The target is a Ryr (ryanodine receptor) domain-containing protein from Maricaulaceae. Its binding site is a largely helical surface bordered by loops, mixing hydrophobic and charged side chains.

Target sequence: MRGQKIWRRSKLTEPGIDQNRLLLIAHVCHEAMRAYRAALGEDELPPWDEAEPWQVESTLAAVRFRMAHPDAPPGVQHEQWMEEKRASGWRHGAVRDNARKMHPMMMPFNDLPDTEKRKDVLIQKVVDAFLEDV

The binder is a nanobody (VHH), which starts as: DVQLVESGGGLVQAGGSLGLSCAASGTIFELRSWGWYRQAPGKQREMVATSFIGGMTIYADSAKGRFTISRDNAKNTVYLQMNSLKPEDTAVYYCNYFEILSPDEAESYWGQGTQVTVSS

A model of the two together, with the target as the first chain:
């Protein structure tokens, strides 16, 4: 998908975060995650310009969260996700099973495999690097 | 129950304009990303425009410069303004939103669709 670079309205009439900067950070985060997952031998993420809208929104949400909570320790976003899923009836299961609402990552952040913890940290480090020059 | 109801479709001559609306209920409208997709006969459904949480928008190459997605949170309605229409824009247009279930999965919710026919 190649929509993010081309059609943008002026930001002079819209409040909030500079959307060009948010997109740039999200793009870098996505490609960093893509490279990391490839290095781990995991399934290939699509290039940023071929990502589905939900993949783009997932990355944007992670970037916005870190920008709003720059001092949060690693894992806060994971814990929030778990609380929402638990409230909806999800529980831990070794294999993901949407019909039975079971997910292998339904566990405390500190209990996740190191490779999964590093994905959260990777996003934080990329966002932090962009924020250091403020 | 989530309900998404598209309206505004119809027959229009090439070069003309048409405005689509999608009224949403059963979800918290302003906390979602909203999209318009289209499906022509015998073709796969394709993204036309997406409005992300926070107001950023993206467009398919075929729609850029001609189509504008917008939303009205007070009316729980997402819009697609289509200008400079071409016969190849003929399709059923669907509004949608999605929920992210995991890093590798999302669930999409769709309206029933509205037909747009552009005559040459």
């Amino acid at each position: 998908m190649r929509g993010q670079k081309i059609w943008r309205r002026s930001k002079l009439t819209e409040p909030g975060i500079d959307q060009n900067r948010l997109l740039l950070i999200a793009h870098v985060c996505h490609e960093a995650m893509r490279a990391y997952r490839a290095a781990l031998g995991e399934d290939e993420l699509p290039p940023w310009d071929e990502a589905e809208p939900w993949q783009v929104e997932s990355t944007l949400a992670a970037v916005r969260f870190r920008m709003a909570h720059p001092d949060a320790p690693p894992g806060v976003q994971h814990e929030q996700w778990m609380e929402e899923k638990r409230a909806s009836g999800w529980r831990h299961g070794a294999v993901r099973d949407n019909a039975r609402k079971m997910h292998p990552m339904m566990m405390p952040f500190n209990d996740l495999p190191d490779t999964e913890k590093r994905k959260d940290v990777l996003i934080q480090k990329v966002v932090d690097a962009f924020l250091e020059d403020v | 129950d989530v309900q998404l109801v598209e309206s505004g479709g119809g027959l229009v001559q090439a070069g003309g304009s048409l405005g689509l609306s999608c009224a949403a209920s059963g979800t918290i409208f302003e906390l979602r990303s909203w999209g318009w997709y289209r499906q022509a006969p015998g073709k796969q459904r394709e993204m036309v425009a997406t409005s992300f949480i926070g107001g950023m928008t993206i467009y398919a190459d075929s729609a850029k410069g001609r189509f504008t997605i917008s939303r009205d949170n007070a009316k729980n309605t997402v819009y697609l303004q289509m200008n400079s229409l071409k016969p190849e824009d003929t399709a059923v247009y669907y509004c949608n939103y999605f929920e992210i279930l995991s890093p590798d999965e999302a669930e999409s919710y769709w309206g029933q669709g509205t037909q747009v026919t552009v005559s040459s």

Numbering runs sequentially along each chain and follows no antibody scheme. All structures and outcomes here are computed predictions, and none has been checked in the laboratory.

At the start, the nanobody's three binding loops, CDR1 to CDR3, converge on target E57. CDR2 also reaches target L23 and L60, while CDR3 extends past target W54 toward R96. Each variant adds binder mutations to the working design, the best so far, and is compared with it.

What does F52R/Y59L do, given that binder F52 rests against target P53, V56, E57 and L60, while Y59, also in CDR2, has no steady contact?

The variant ranks far worse, and no reliable binding pose emerges. Arginine probably suits this mostly nonpolar patch poorly, even with target E57 nearby, although Y59L may also matter.

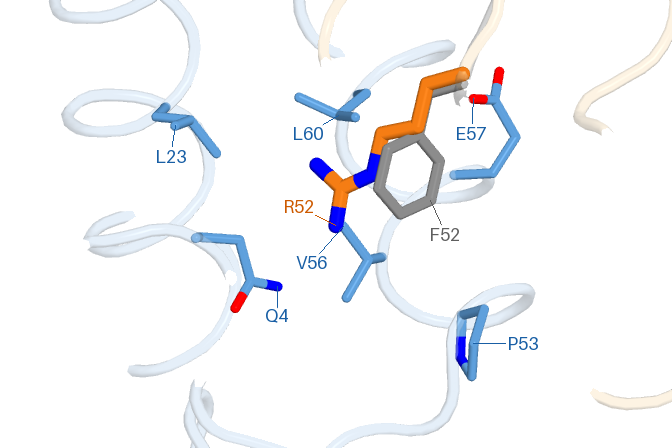
F52R is overlaid on the earlier pose near target P53, V56, E57 and L60, with the old side chain gray, the new one orange and target residues blue. Dashes in these pictures mark polar contacts in a single prediction; the text counts only contacts that most of the models share.

In CDR3, F98 lies against target P53, W54 and E57, and binder D104 forms a salt bridge with target R37. How does F98I/D104E fare?

Predicted affinity is much lower, and the binder's placement is uncertain. Isoleucine may be unable to replace the broad aromatic face, while glutamate keeps the charge but changes its reach.

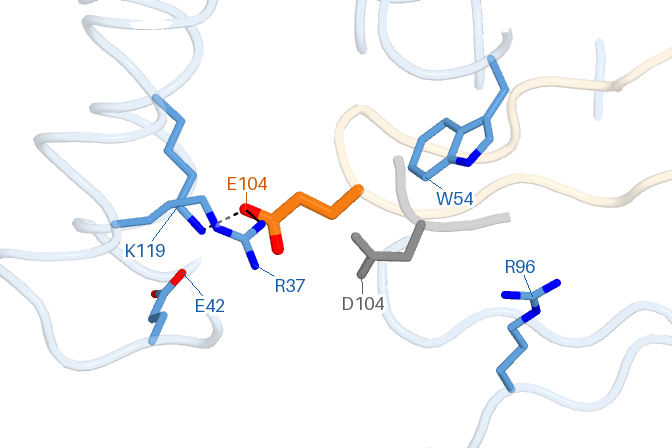
D104E is shown with target R37, W54 and R96.

Binder I100 touches target E57 and S58, whereas its neighbor L101 only grazes target W81, K85 and N98. What follows from I100A/L101F?

This pair is inferior by the score, with no dependable structure. Alanine may give up useful packing, or phenylalanine may crowd the loop.

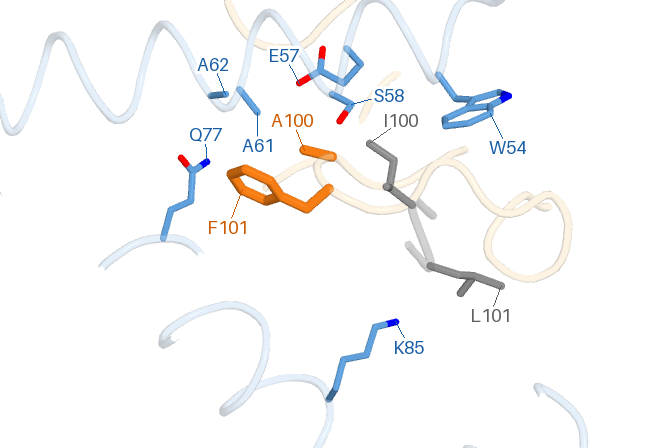
I100A/L101F is laid onto the earlier pose beside target E57, S58 and K85.

What happens with F52W/Y59M, which enlarges the ring beside target V56 and L60 and replaces a tyrosine with no lasting contact?

The mutations are predicted to destabilize the complex greatly. The new contacts cannot be assigned, but tryptophan may be too bulky for the patch.

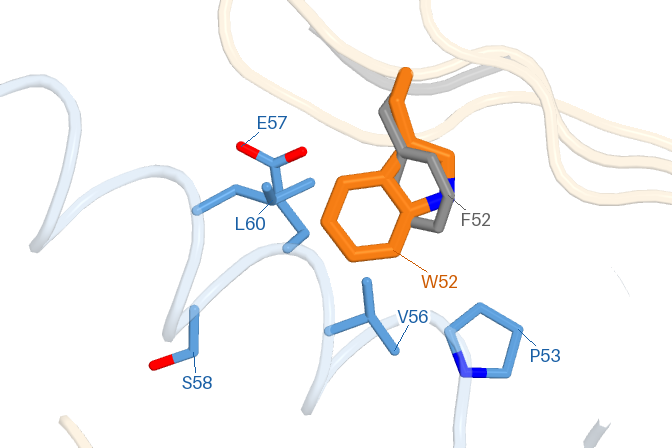
F52W is superimposed on the earlier pose near target P53, V56, E57 and L60.

In CDR1, S33 hydrogen-bonds to target E57. How does S33A/D104E compare, removing that hydroxyl and lengthening the acid paired with target R37?

It ranks far worse and yields no convincing pose. Alanine cannot make the side-chain hydrogen bond, but D104E now appears in two poor variants, so either mutation could be responsible.

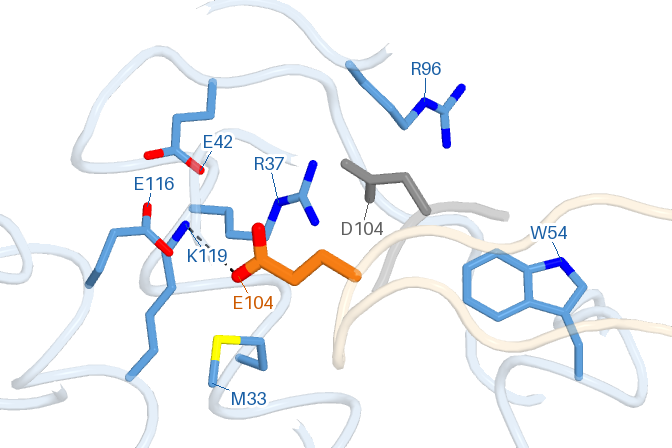
D104E appears among target M33, R37, W54 and R96.

Binder M56 contacts target Q19, L23 and L60, adjoining the patch under binder F52. What is the effect of F52Y/M56H?

Predicted affinity is lower, and the geometry is unresolved. Both mutations bring polar groups toward target leucines, where shedding water may cost more than it returns.

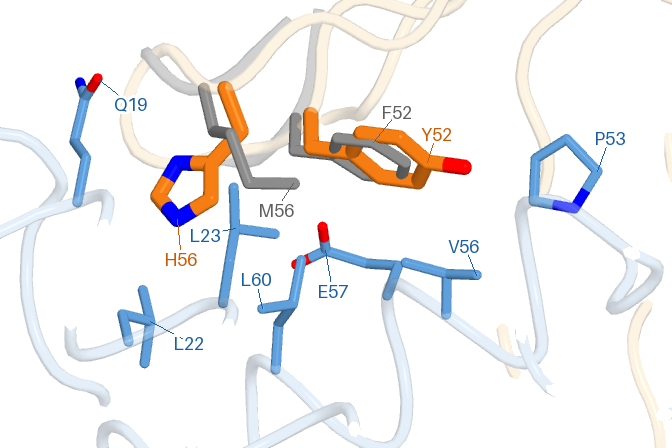
F52Y/M56H is shown with target Q19, L23, V56 and L60.

What about F52Y/S102I, which adds the same hydroxyl near target V56 and replaces a CDR3 serine touching target H103?

By the score it is far inferior, with no trustworthy pose. Tyrosine at binder position 52 is again a suspect, though the larger side chain at 102 may add its own penalty.

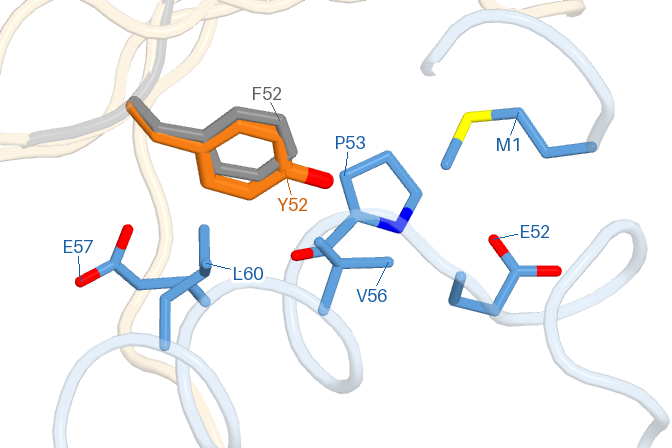
F52Y is placed on the earlier pose beside target P53, V56, E57 and L60.

Binder F98 and A106 both lean on target W54. Where does F98S/A106P rank?

It ranks far worse, and the complex cannot be modelled with confidence. Serine removes most of the side chain's nonpolar surface and proline restricts the backbone, so either could disrupt packing around the tryptophan.

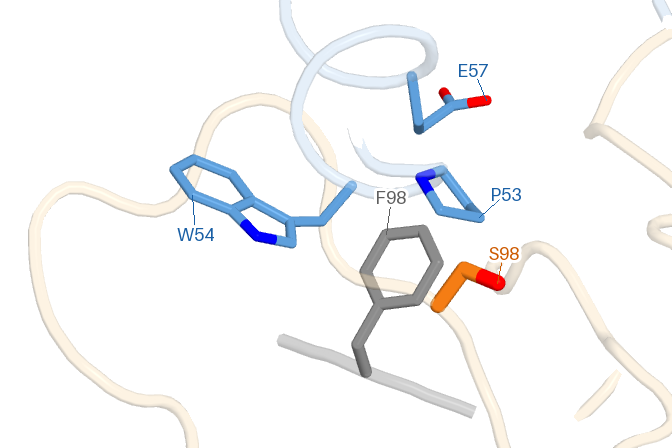
F98S is overlaid on the earlier pose with target P53, W54 and E57.

Binder E105 lies along target R96, forms a salt bridge with it and hydrogen-bonds to target N98. What does L101P/E105Q do, changing both this acid and the leucine that skims target W81?

A large destabilization of the complex is predicted, with no clear binding mode. Glutamine lacks the charge for a salt bridge, and proline may distort CDR3.

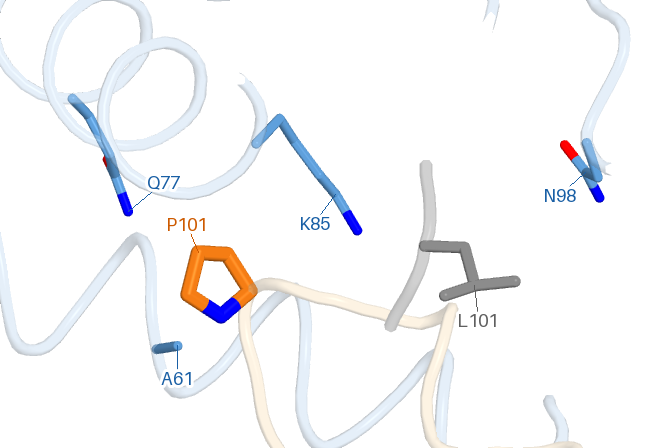
L101P is set on the earlier pose near target Q77, K85 and N98.

How does Y59Q/E105K perform, replacing the tyrosine without a steady partner and reversing the charge that faces target R96?

Its predicted affinity is far lower. The pose is too uncertain to read, but repulsion between lysine and the target's arginine is a plausible cause.

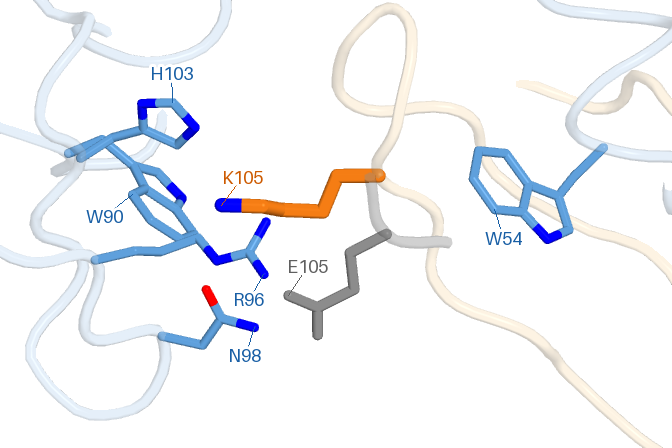
E105K is superimposed on the earlier pose near target W90, R96 and N98.

What comes of S33P/M56F, which alters the serine bonded to target E57 and the methionine against target Q19, L23 and L60?

The variant ranks worse and has no reliable placement. Proline removes the hydroxyl and may strain CDR1, while a rigid ring may fit less readily than methionine.

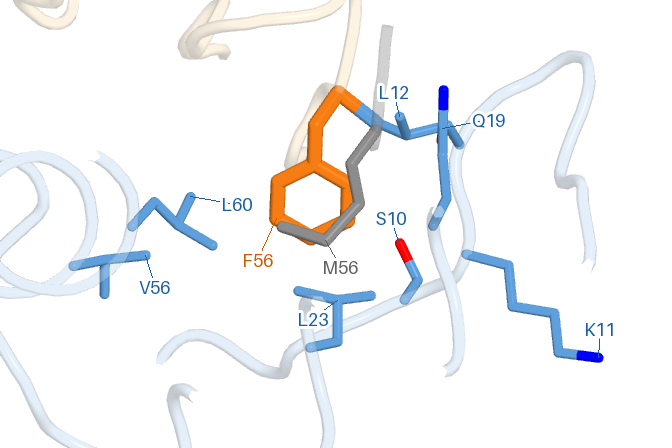
M56F is shown beside target Q19, L23, V56 and L60.

How does I100V/L101I compare, shortening the side chain on target E57 and S58 and moving the branch point of the one that brushes target W81?

It ranks about the same, so the starting sequence remains the working design. In a shifted pose, V100 touches target W54, E57 and S58. Binder I101 contacts target W81 and H103 and makes a backbone hydrogen bond with W81. The added contacts do not explain the unchanged ranking.

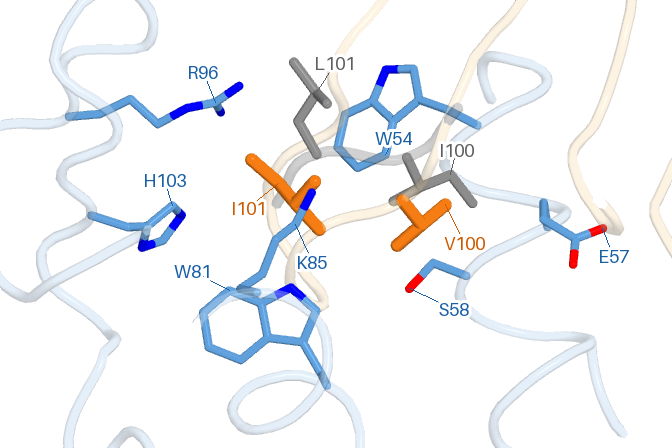
I100V/L101I appears with target W54, E57, S58, W81 and H103.

What if the loosely engaged L101 changes together with the glutamate bound to target R96 and N98, in L101I/E105D?

Predicted affinity is higher, and this becomes the working design. The pose shifts, with I101 meeting target W90 and forming a backbone hydrogen bond with target W81. Binder D105 keeps the packing and salt bridge with target R96, though not the bond to N98. Binder S102 gains contact with target W81 and a hydrogen bond to target H103. The shorter acid and reshaped side chain may together seat CDR3 more snugly, but neither is tested alone.

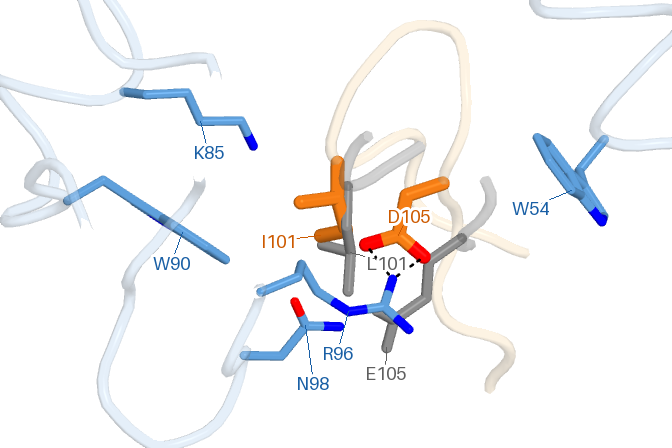
L101I/E105D is shown with target K85, W90, R96 and N98.

Binder F52 still covers target P53, V56, E57 and L60, and binder M56 now meets target Q19, L22, L23 and L60. What does F52L/M56I do?

The pair is predicted to stabilize the complex and is carried forward. L52 touches target V56 and E57, and I56 touches target Q19, L23 and L60. Nearby, binder I53 regains a backbone hydrogen bond with target R64, present in the starting design, and binder I58 picks up target V56. Since the mutated residues themselves lose partners, the benefit may come from compact aliphatic side chains letting the rest of CDR2 settle.

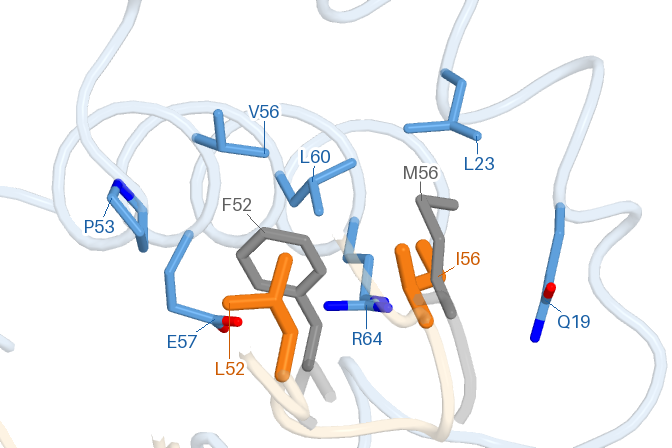
F52L/M56I is shown against target Q19, L23, V56, E57 and L60.

Binder G55 makes only glancing contact with target Q19, while binder F98 sits on target P53, W54 and E57. How does G55A/F98L fare?

It is far inferior by the score, and its pose is uncertain. Isoleucine, serine and leucine at binder position 98 all accompany large losses, suggesting that the ring matters. Losing glycine's backbone freedom could also hurt.

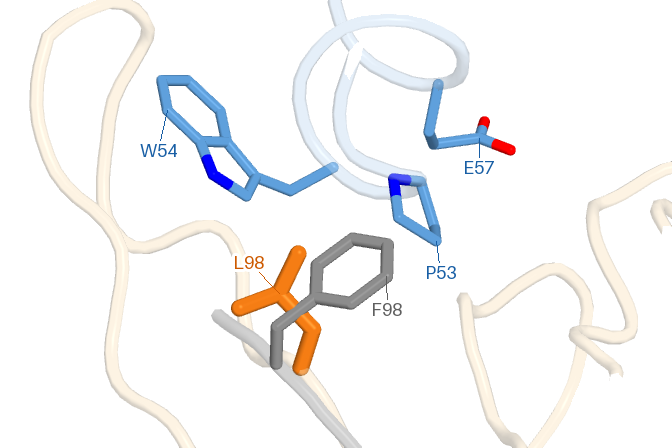
F98L is laid onto the earlier pose beside target P53, W54 and E57.

What results from L52Y/I101F, when L52 contacts target V56 and E57, and I101 engages target W81 and W90?

Predicted affinity is much lower, with no credible arrangement of the two chains. Both substitutions also appear in earlier poor variants, consistent with these rings fitting badly, although neither is isolated.

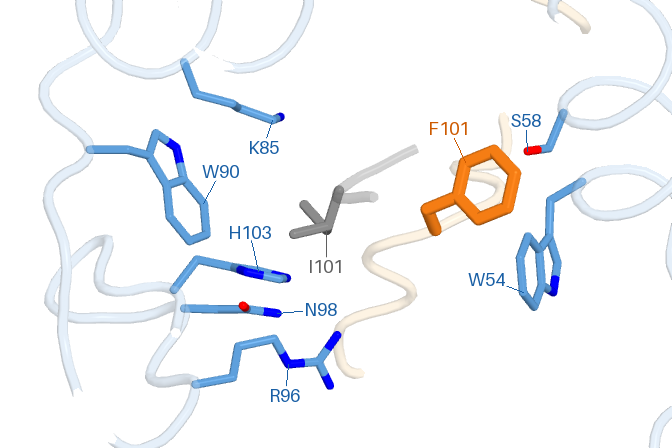
I101F is overlaid on the earlier pose near target K85, W90, N98 and H103.

Binder I53 touches target E57 and makes backbone hydrogen bonds with it and target R64, while binder I58 rests on target P53 and V56. Where does I53L/I58L rank?

It ranks better and becomes the working design. Both leucines keep the same partners, and binder D104 gains a salt bridge with target R96. The local contacts do not explain the gain, which may reflect a subtly better fit or that distant ion pair.

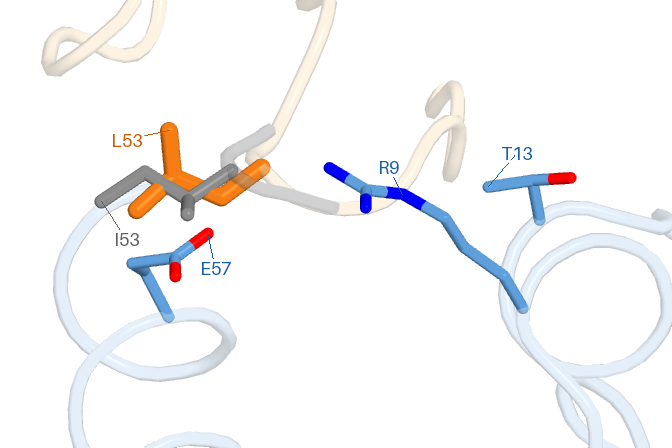
I53L is shown with target R9, T13 and E57.

Binder I100 lies against target E57 and S58 and now has a backbone hydrogen bond with target K85, while binder A106 touches target W54. What does I100Y/A106Y do?

It is predicted to destabilize the complex severely, leaving no dependable pose. One or both tyrosines probably need more room than the target's helix allows.

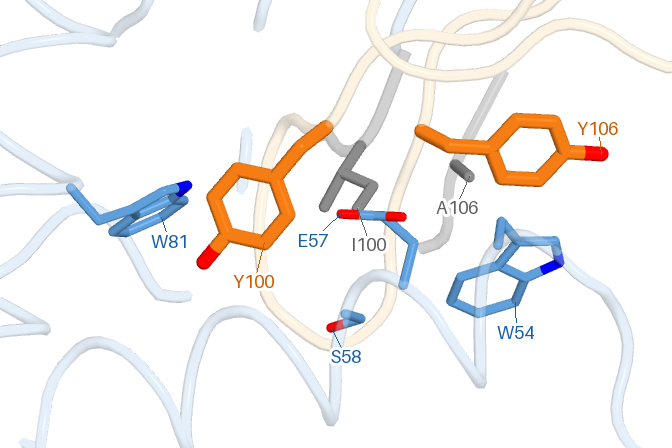
I100Y/A106Y is placed on the earlier pose near target W54, E57, S58 and W81.

The best design overall carries F52L/I53L/M56I/I58L/L101I/E105D. It ranks far better than the start, and its interface is predicted with confidence.

Final sequence: DVQLVESGGGLVQAGGSLGLSCAASGTIFELRSWGWYRQAPGKQREMVATSLLGGITLYADSAKGRFTISRDNAKNTVYLQMNSLKPEDTAVYYCNYFEIISPDDAESYWGQGTQVTVSS

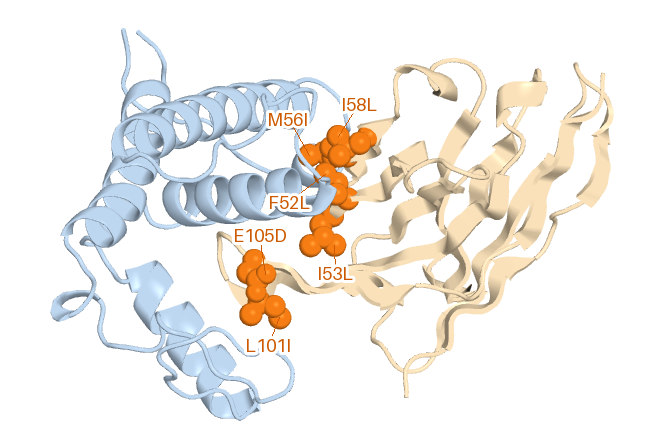
The final complex shows the target in pale blue and the binder in pale orange, with side chains that differ from the start as orange spheres.

Against this target, the predictions favor branched aliphatic side chains in CDR2. Binder L52, I56 and L58 cover the patch formed by target L23, P53, V56 and L60, while binder L53 makes backbone hydrogen bonds with target E57 and R64. The favored design also keeps S33 bonded to target E57, G54 and G55 making backbone bonds with target Q19, and the aromatic F98 against target P53 and W54.

Further along CDR3, the predictions favor a medium aliphatic residue at 100, isoleucine at 101 beside target W81 and W90, serine at 102 for target H103, and a small residue at 106. Aspartates at binder positions 104 and 105 pair with target R96.

Because every variant changes two positions, single-residue lessons remain inferences. On that basis, the predictions argue against arginine, tyrosine or tryptophan at binder position 52, rings at 56, 100, 101 or 106, and prolines introduced into the contact loops. They also disfavor removing the hydroxyl at 33 or the ring at 98, lengthening the acid at 104, and losing the negative charge at 105.